Substitutions in a nanobody against a Thermomonospora Lrp/AsnC regulator

An arginine projecting from a helix marked the binding site on the target, an Lrp/AsnC family leucine-responsive transcriptional regulator from Thermomonospora. Beside it lay a hydrophobic patch, further arginines and a strand. The binder was a 122-residue nanobody, numbered sequentially rather than by an antibody scheme. All structures and binding outcomes described here were computed predictions, and none was measured in an assay.

Target sequence: MRAQIAVVDPAAAGRPLTMIVTVEIDRRGPQDPAALDRWLAAEPAVQQAWQVAGDADYTLVATARDAAGYRAFLRRLVAENPAVVRCRSGMVLETVKRGLAVPVEDD

Starting nanobody: QVQLQESGGGLVQAGGSLRLSCAVSGSGFRIEFVDWYRQAPGKQRELVASLSSDGSTNYADSVKGRFTITRDNAKNTVYLQMNSLKPEDTAVYYCHAKVENLLVPGEYNVYWGQGTQVTVSS

A model of the two together, with the target as the first chain:
């Protein structure tokens, strides 16, 4: 077991806007490849972040108070991370399932 | 689509000046940042100057006081005025824009120009 945490409703915490963000980076550039990872790990608006295979290089879950807060987050992401070449945002309209549980086999 | 066209590069003697231009063409976008980068042979690409949509500027320490970034909104063009040029300023200079897609809010894209060579002779 890595941690025990409370799973809080983001809206109840004053952050009702949840966004699914995809990020593409320029892997051919000379930038430190770990710089974006460190930025994402330290960013409070980023709840989760993964490097992924496919059309994007990263997928993020971000929360914000409102659209202006989210836009400010995006501006910081692209301003402070020169490797980023594209971001796309998907607004979560309704949460169907949210959690960290992983099925564990009983024996 | 957004396209960037650099101009104004060339050969100049040390102590001289050049003004680089980056013309931004296309529709359906809002420019958030326009930056100038440079890359000398065998070196990493480095940020030289940045201009955000709110008018804020940022400069690399190596060019502060010598280079000035400005924008002409009517021409949708960003300039880099380079004064007191030194041989170490020799590099390919790239225009770099971070833009928001007005048709798909929350989508950001980055565009690069092809680069313009600046050579400063001693």
């Amino acid at each position: 077991m890595r941690a025990q945490i409370a799973v809080v409703d983001p809206a109840a915490a004053g952050r009702p806007l949840t966004m699914i963000v995809t990020v593409e980076i320029d892997r051919r550039g000379p930038q430190d490849p770990a710089a974006l990872d460190r930025w994402l790990a330290a960013e409070p608006a980023v709840q989760q972040a993964w490097q992924v295979a496919g059309d994007a290089d990263y997928t993020l879950v971000a929360t914000a108070r409102d659209a202006a807060g989210y836009r400010a987050f995006l501006r910081r992401l692209v301003a402070e991370n020169p490797a980023v070449v594209r971001c796309r945002s998907g607004m979560v309209l309704e949460t169907v399932k949210r959690g960290l549980a992983v099925p564990v086999e009983d024996d | 689509q957004v396209q960037l066209q650099e101009s104004g590069g060339g050969l100049v003697q040390a102590g001289g000046s050049l003004r680089l231009s980056c013309a931004v063409s296309g529709s359906g976008f809002r420019i958030e940042f326009v930056d100038w980068y440079r890359q000398a042979p065998g070196k990493q690409r480095e940020l030289v100057a940045s201009l955000s949509s709110d008018g804020s500027t940022n400069y690399a320490d190596s060019v502060k006081g010598r280079f000035t970034i400005t924008r002409d909104n009517a021409k949708n063009t960003v300039y880099l005025q380079m004064n007191s040029l030194k041989p170490e300023d020799t590099a390919v200079y790239y225009c770099h824009a971070k833009v928001e897609n007005l048709l798909v809010p929350g989508e950001y894209n980055v565009y690069w120009g092809q680069g313009t060579q600046v050579t400063v002779s001693s």

In the starting model, CDR3 ran along the target strand, with binder Y108 and V110 forming backbone hydrogen bonds to target C87 and V85. Binder E32, F33, K98 and E100 met the helix. This design was the first lead.

In step 1, introducing S to L at position 52 decreased the binder's predicted affinity. In CDR2, S52 had only grazed target R75, and the leucine variant could not be placed reliably. A larger, nonpolar side chain may have been a poor neighbour for the charged arginine.

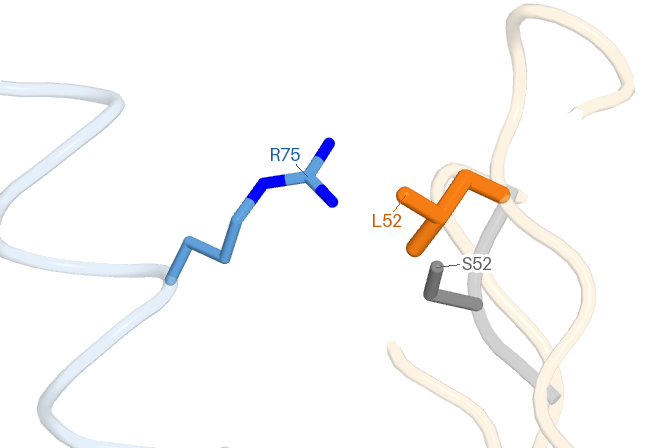
S to L at position 52 near target R75, with the old side chain in gray, the new one in orange and the target in blue. Only one of the repeated predictions is pictured each time, with dashes for its possible hydrogen bonds; the discussion ignores those that don't recur across predictions.

When step 2 introduced S to Y at position 52 into the current lead, modelled binding was weakened. The light contact with target R75 gave way to an uncertain pose. Tyrosine retained a hydroxyl, but on a ring that was perhaps too bulky.

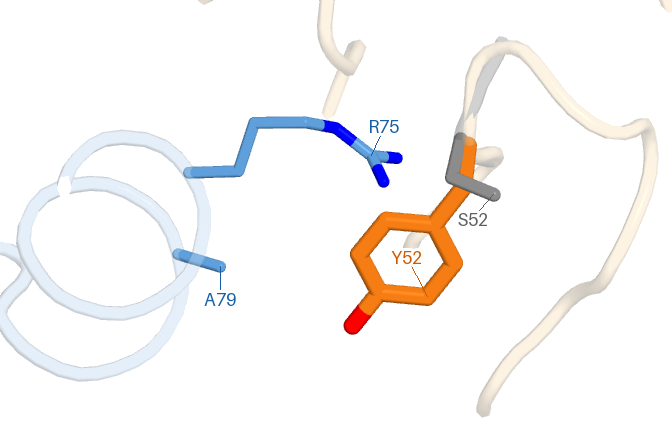
S to Y at position 52, laid onto the earlier pose, with target R75 and A79.

Step 3 paired Y to N at position 108 with N to F at position 109, and predicted binding was weaker than for the current lead. Y108 had rested against target L74 and V78, while N109 had hydrogen-bonded to target R86. No dependable pose emerged, and losing either interaction could have been responsible.

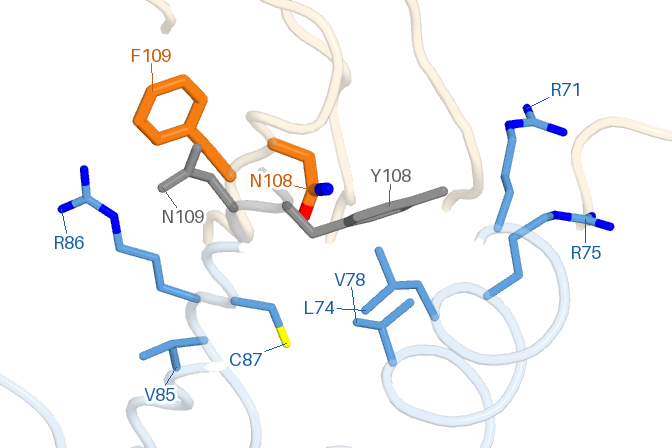
Y to N at position 108 and N to F at position 109, laid onto the earlier pose, with target L74, V78 and R86.

With N to G at position 58 and K to Q at position 98 in step 4, the binder was predicted to rank alongside the current lead, which was retained. Position 58 in CDR2 made no consistent contact in either form. K98 had lain against target V78 and hydrogen-bonded to its backbone, whereas Q98 met target R71 and L74 in a different pose. The lysine therefore seemed dispensable, although the shift complicated the comparison.

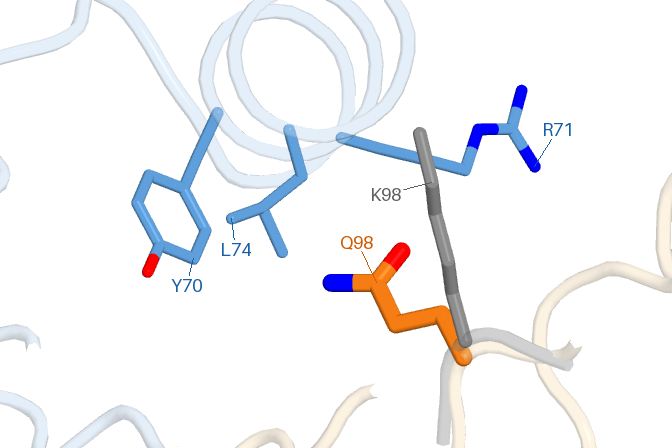
K to Q at position 98, the old binder laid onto the new pose, with target Y70, R71 and L74.

When F to Y at position 33 was put into the binder in step 5, computed affinity fell. F33 in CDR1 had contacted target A79, and the variant found no clear pose. The added hydroxyl may have been costly to bury against a nonpolar surface.

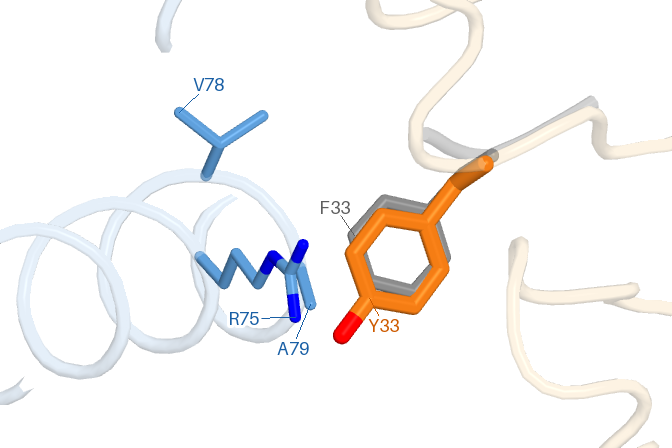
F to Y at position 33, with target R75, V78 and A79.

The step 6 variant, S to V at position 52, was predicted to bind worse. Its placement was uncertain. Even a modest, branched replacement for the serine beside target R75 was disfavoured, suggesting a preference for a small polar residue.

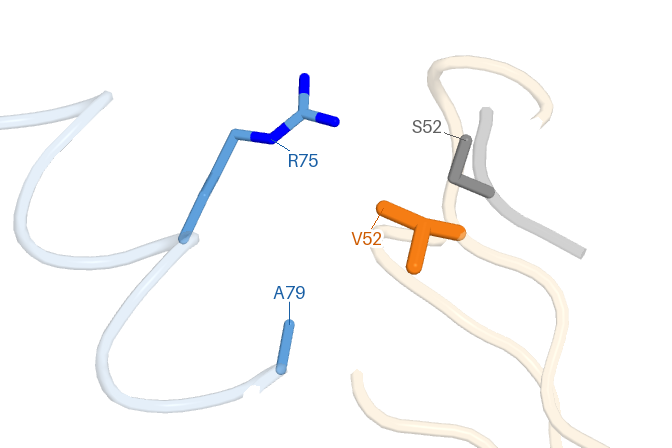
S to V at position 52, with target R75 and A79.

In step 7, introducing E to D at position 107 and Y to L at position 108 decreased predicted affinity. E107 had formed salt bridges with target R86 and R88, and Y108 had covered the hydrophobic patch. The new interface was unresolved, so aspartate's shorter reach and the missing ring both remained possible causes.

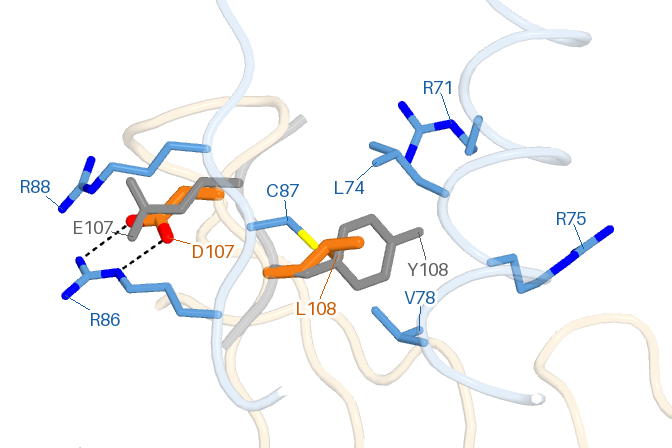
E to D at position 107 and Y to L at position 108, with target L74, V78, R86 and R88.

When N to H at position 109 entered the current lead in step 8, modelled binding was weakened. The asparagine had hydrogen-bonded to target R86, and the variant lacked a reliable pose. Histidine's ring may not have reproduced the geometry of the amide.

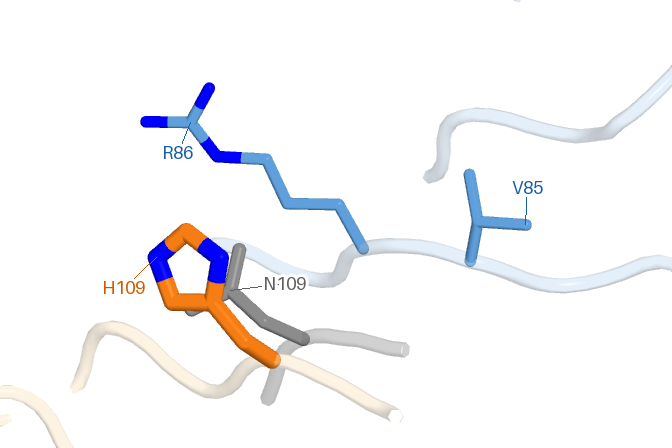
N to H at position 109, with target V85 and R86.

Step 9 combined E to N at position 107 with V to I at position 110, giving weaker predicted binding than the current lead. The first removed the charge facing target R86 and R88, and the second enlarged a residue seated against target V85. Without a trustworthy pose or single substitutions, their effects could not be separated.

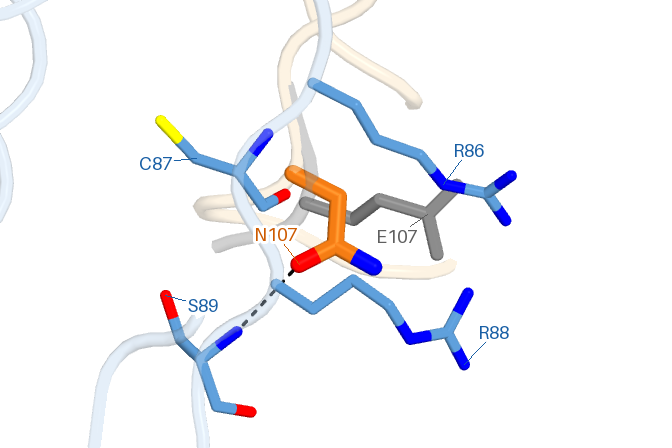
E to N at position 107, with target R86 and R88.

With S to N at position 53 and Y to L at position 108 in step 10, the binder was expected to rank below the current lead. S53 in CDR2 had only brushed target R75, whereas Y108 had lain on target L74 and V78. This leucine-bearing variant was also poorly placed, consistent with a role for the ring but not proof of one.

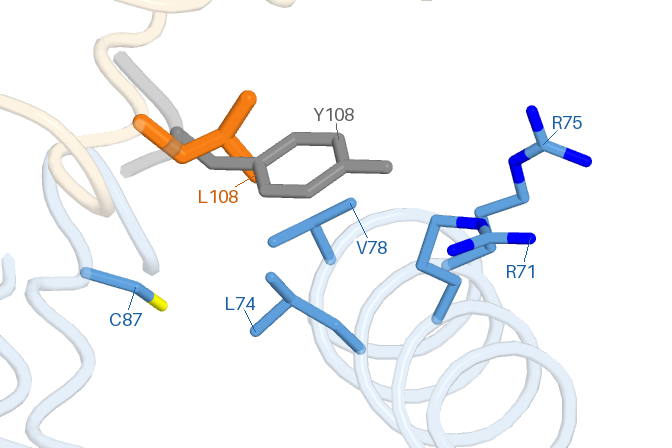
Y to L at position 108, with target L74, V78 and C87.

When step 11 put F to L at position 33 and S to R at position 53 into the binder, computed affinity fell. The original residues had lain by target A79 and R75, respectively, and the new contacts could not be assigned. Repulsion between the added arginine and target R75 was one plausible explanation.

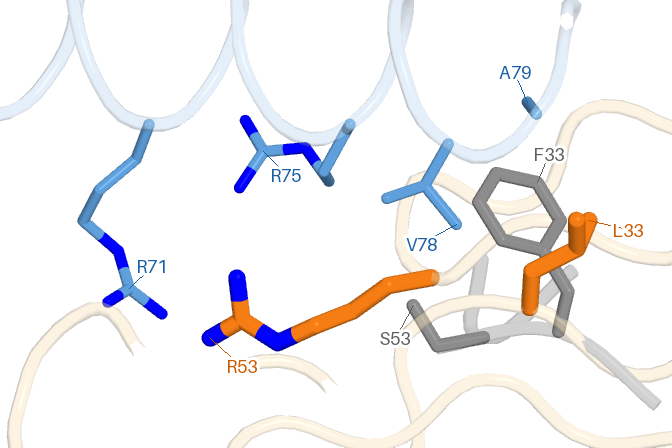
F to L at position 33 and S to R at position 53, with target R75 and A79.

The step 12 variant, F to E at position 33, was predicted to bind worse. The phenylalanine's contact with target A79 gave way to an ill-defined interface. Despite the nearby arginines, this spot apparently suited a nonpolar side chain better than an acid.

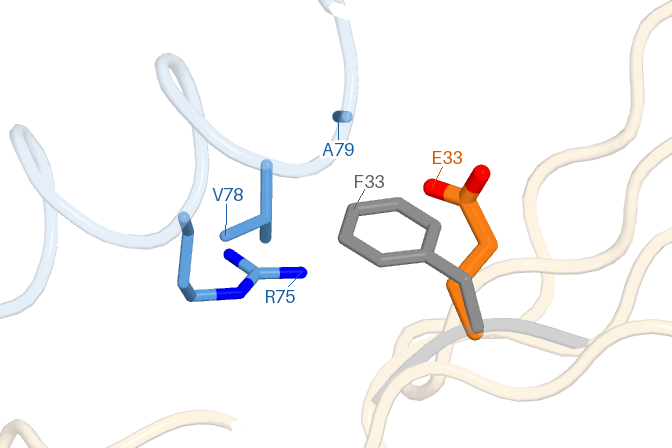
F to E at position 33, laid onto the earlier pose, with target R75, V78 and A79.

In step 13, introducing D to F at position 54 and E to S at position 107 decreased modelled affinity. D54 in CDR2 had lightly touched target R75, and E107 had paired with target R86 and R88. The variant had no settled pose, perhaps because two acids were withdrawn from a positively charged site.

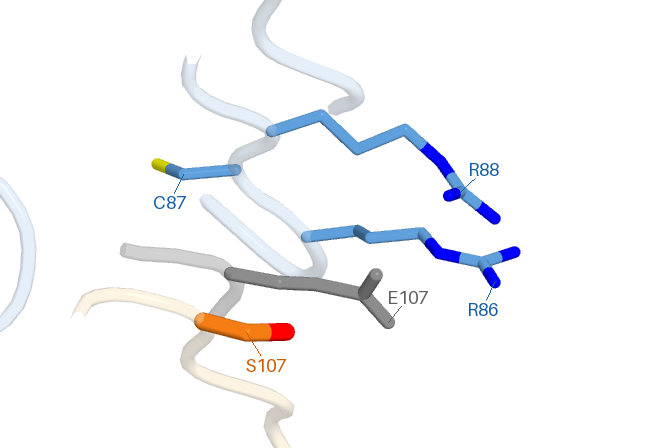
E to S at position 107, with target R86, C87 and R88.

When E to R at position 100 and E to S at position 107 were introduced in step 14, predicted binding was weakened. These CDR3 glutamates had formed salt bridges with target R71, R86 and R88. No reliable pose was found, plausibly because attraction was lost and a repelling charge added.

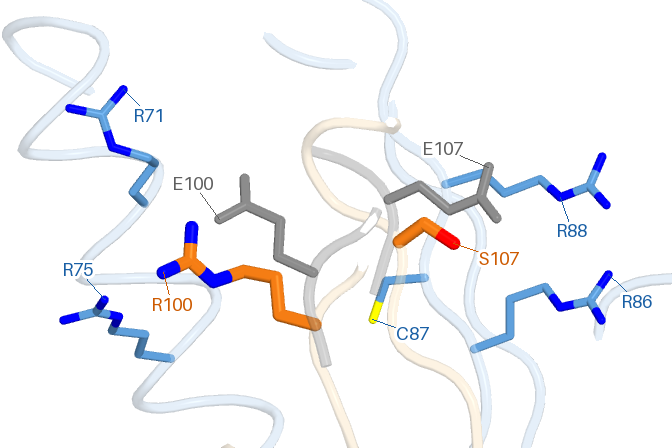
E to R at position 100 and E to S at position 107, with target R71, R86 and R88.

Step 15 set E to W at position 32 and E to Y at position 100 against the current lead, and computed binding was weaker. The glutamates had paired with target R75 and R71, respectively. Aromatic rings can stack on arginine, but the uncertain model offered no evidence of such compensation.

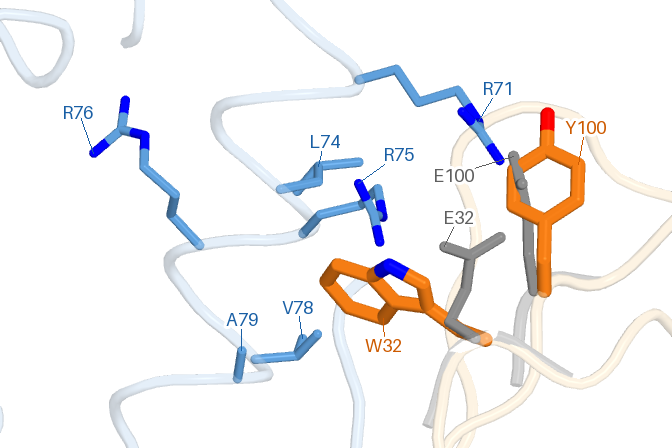
E to W at position 32 and E to Y at position 100, laid onto the earlier pose, with target R71 and R75.

With E to Q at position 32 in step 16, the binder was predicted to rank below the current lead. E32 had formed a salt bridge with target R75, and the variant could not be positioned with confidence. Because glutamine is nearly the same size, the charge itself probably mattered.

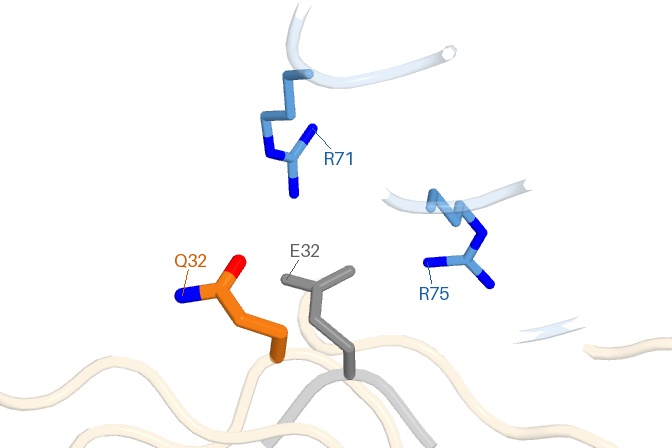
E to Q at position 32, with target R71 and R75.

When K to M at position 98 was put into the binder in step 17, predicted affinity rose sharply, and the variant became the current lead. Lysine had contacted target V78 and its backbone, while methionine gave up the hydrogen bond and lay across target L74, R75 and V78. A flexible, uncharged chain probably suited this hydrophobic patch flanked by arginines.

Elsewhere, binder Y37 gained a hydrogen bond to the backbone of target A79, and binder G106 gained a main-chain pairing with target S89. Binder R30 no longer sat close to the like-charged target R71. Binder E100 lost its salt bridge to target R71, and binder E107 exchanged its bridge to target R86 for packing, so neither bridge appeared essential.

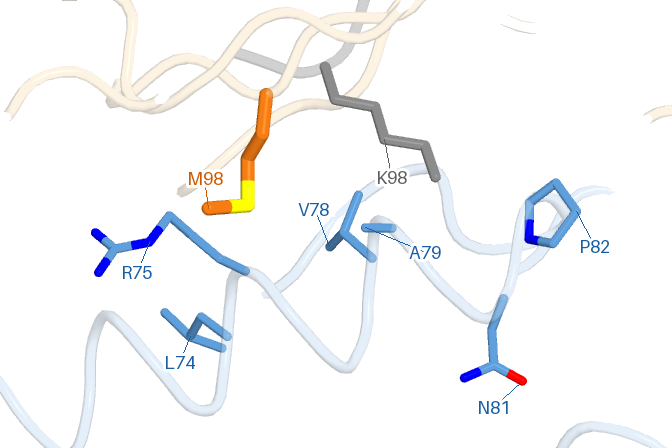
K to M at position 98, with target L74, R75, V78 and A79.

The step 18 variant, adding F to L at position 33 and Y to H at position 108, was predicted to bind better and became the current lead. Like phenylalanine in the preceding lead, L33 touched target R75, V78 and A79. H108 preserved the contact with target L74 and the backbone pairing with target C87. Binder D35 now met target A79 and binder S52 hydrogen-bonded to target R75, while binder G106 lost one hydrogen bond to target S89 but kept the main-chain pairing. Smaller side chains may have allowed a closer fit, but neither substitution could be credited alone.

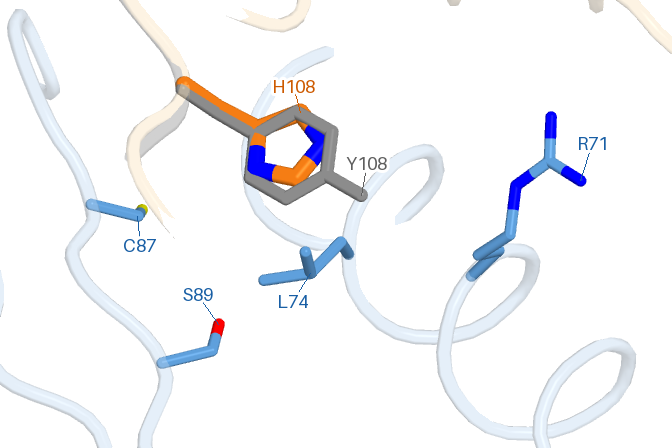
Y to H at position 108, with target R71, L74, C87 and S89.

In step 19, introducing G to P at position 106 in CDR3 decreased predicted affinity, and the current lead was kept. Proline retained the backbone hydrogen bond with target S89 and added packing against it, and binder E107 regained its salt bridge to target R86. These contacts did not explain the decline.

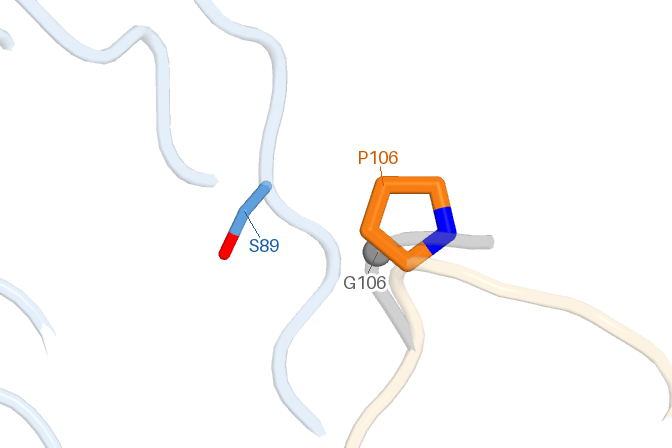
G to P at position 106, with target S89.

The best design overall came from step 18 and carried L33, M98 and H108. It was predicted to bind far better than the starting nanobody, with a confidently modelled interface.

Final nanobody: QVQLQESGGGLVQAGGSLRLSCAVSGSGFRIELVDWYRQAPGKQRELVASLSSDGSTNYADSVKGRFTITRDNAKNTVYLQMNSLKPEDTAVYYCHAMVENLLVPGEHNVYWGQGTQVTVSS

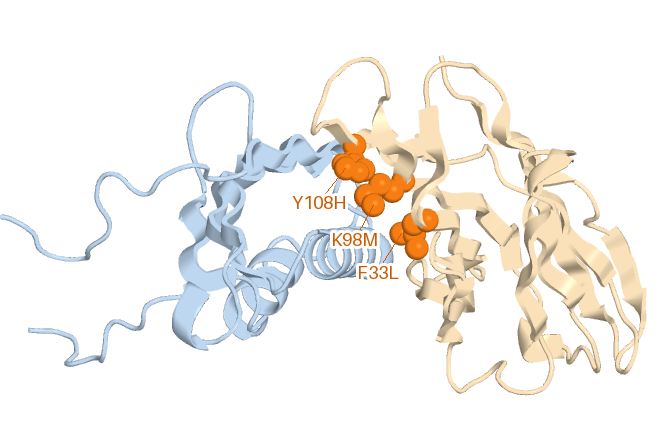
The final complex, with the target in pale blue, the binder in pale orange and side chains differing from the start as orange spheres.

Overall, the predictions favoured nonpolar cover for the target helix around L74, V78 and A79, chiefly methionine at binder position 98, with leucine or phenylalanine at 33. Around target R75 they favoured an acid at binder position 32 and a small serine at 52, accompanied in the final model by binder S53 and D54. Binder G106, H108 and V110 paired with the backbone of the target strand, while binder E107 and N109 engaged target R88 and R86. An acid at 107 and a ring at 108 appeared preferable, although both were changed only in pairs. The predictions argued against positive charge at 98, tyrosine or glutamate at 33, larger residues at 52, proline at 106, histidine at 109, and neutralizing the acid at 32 that faced this arginine-rich site.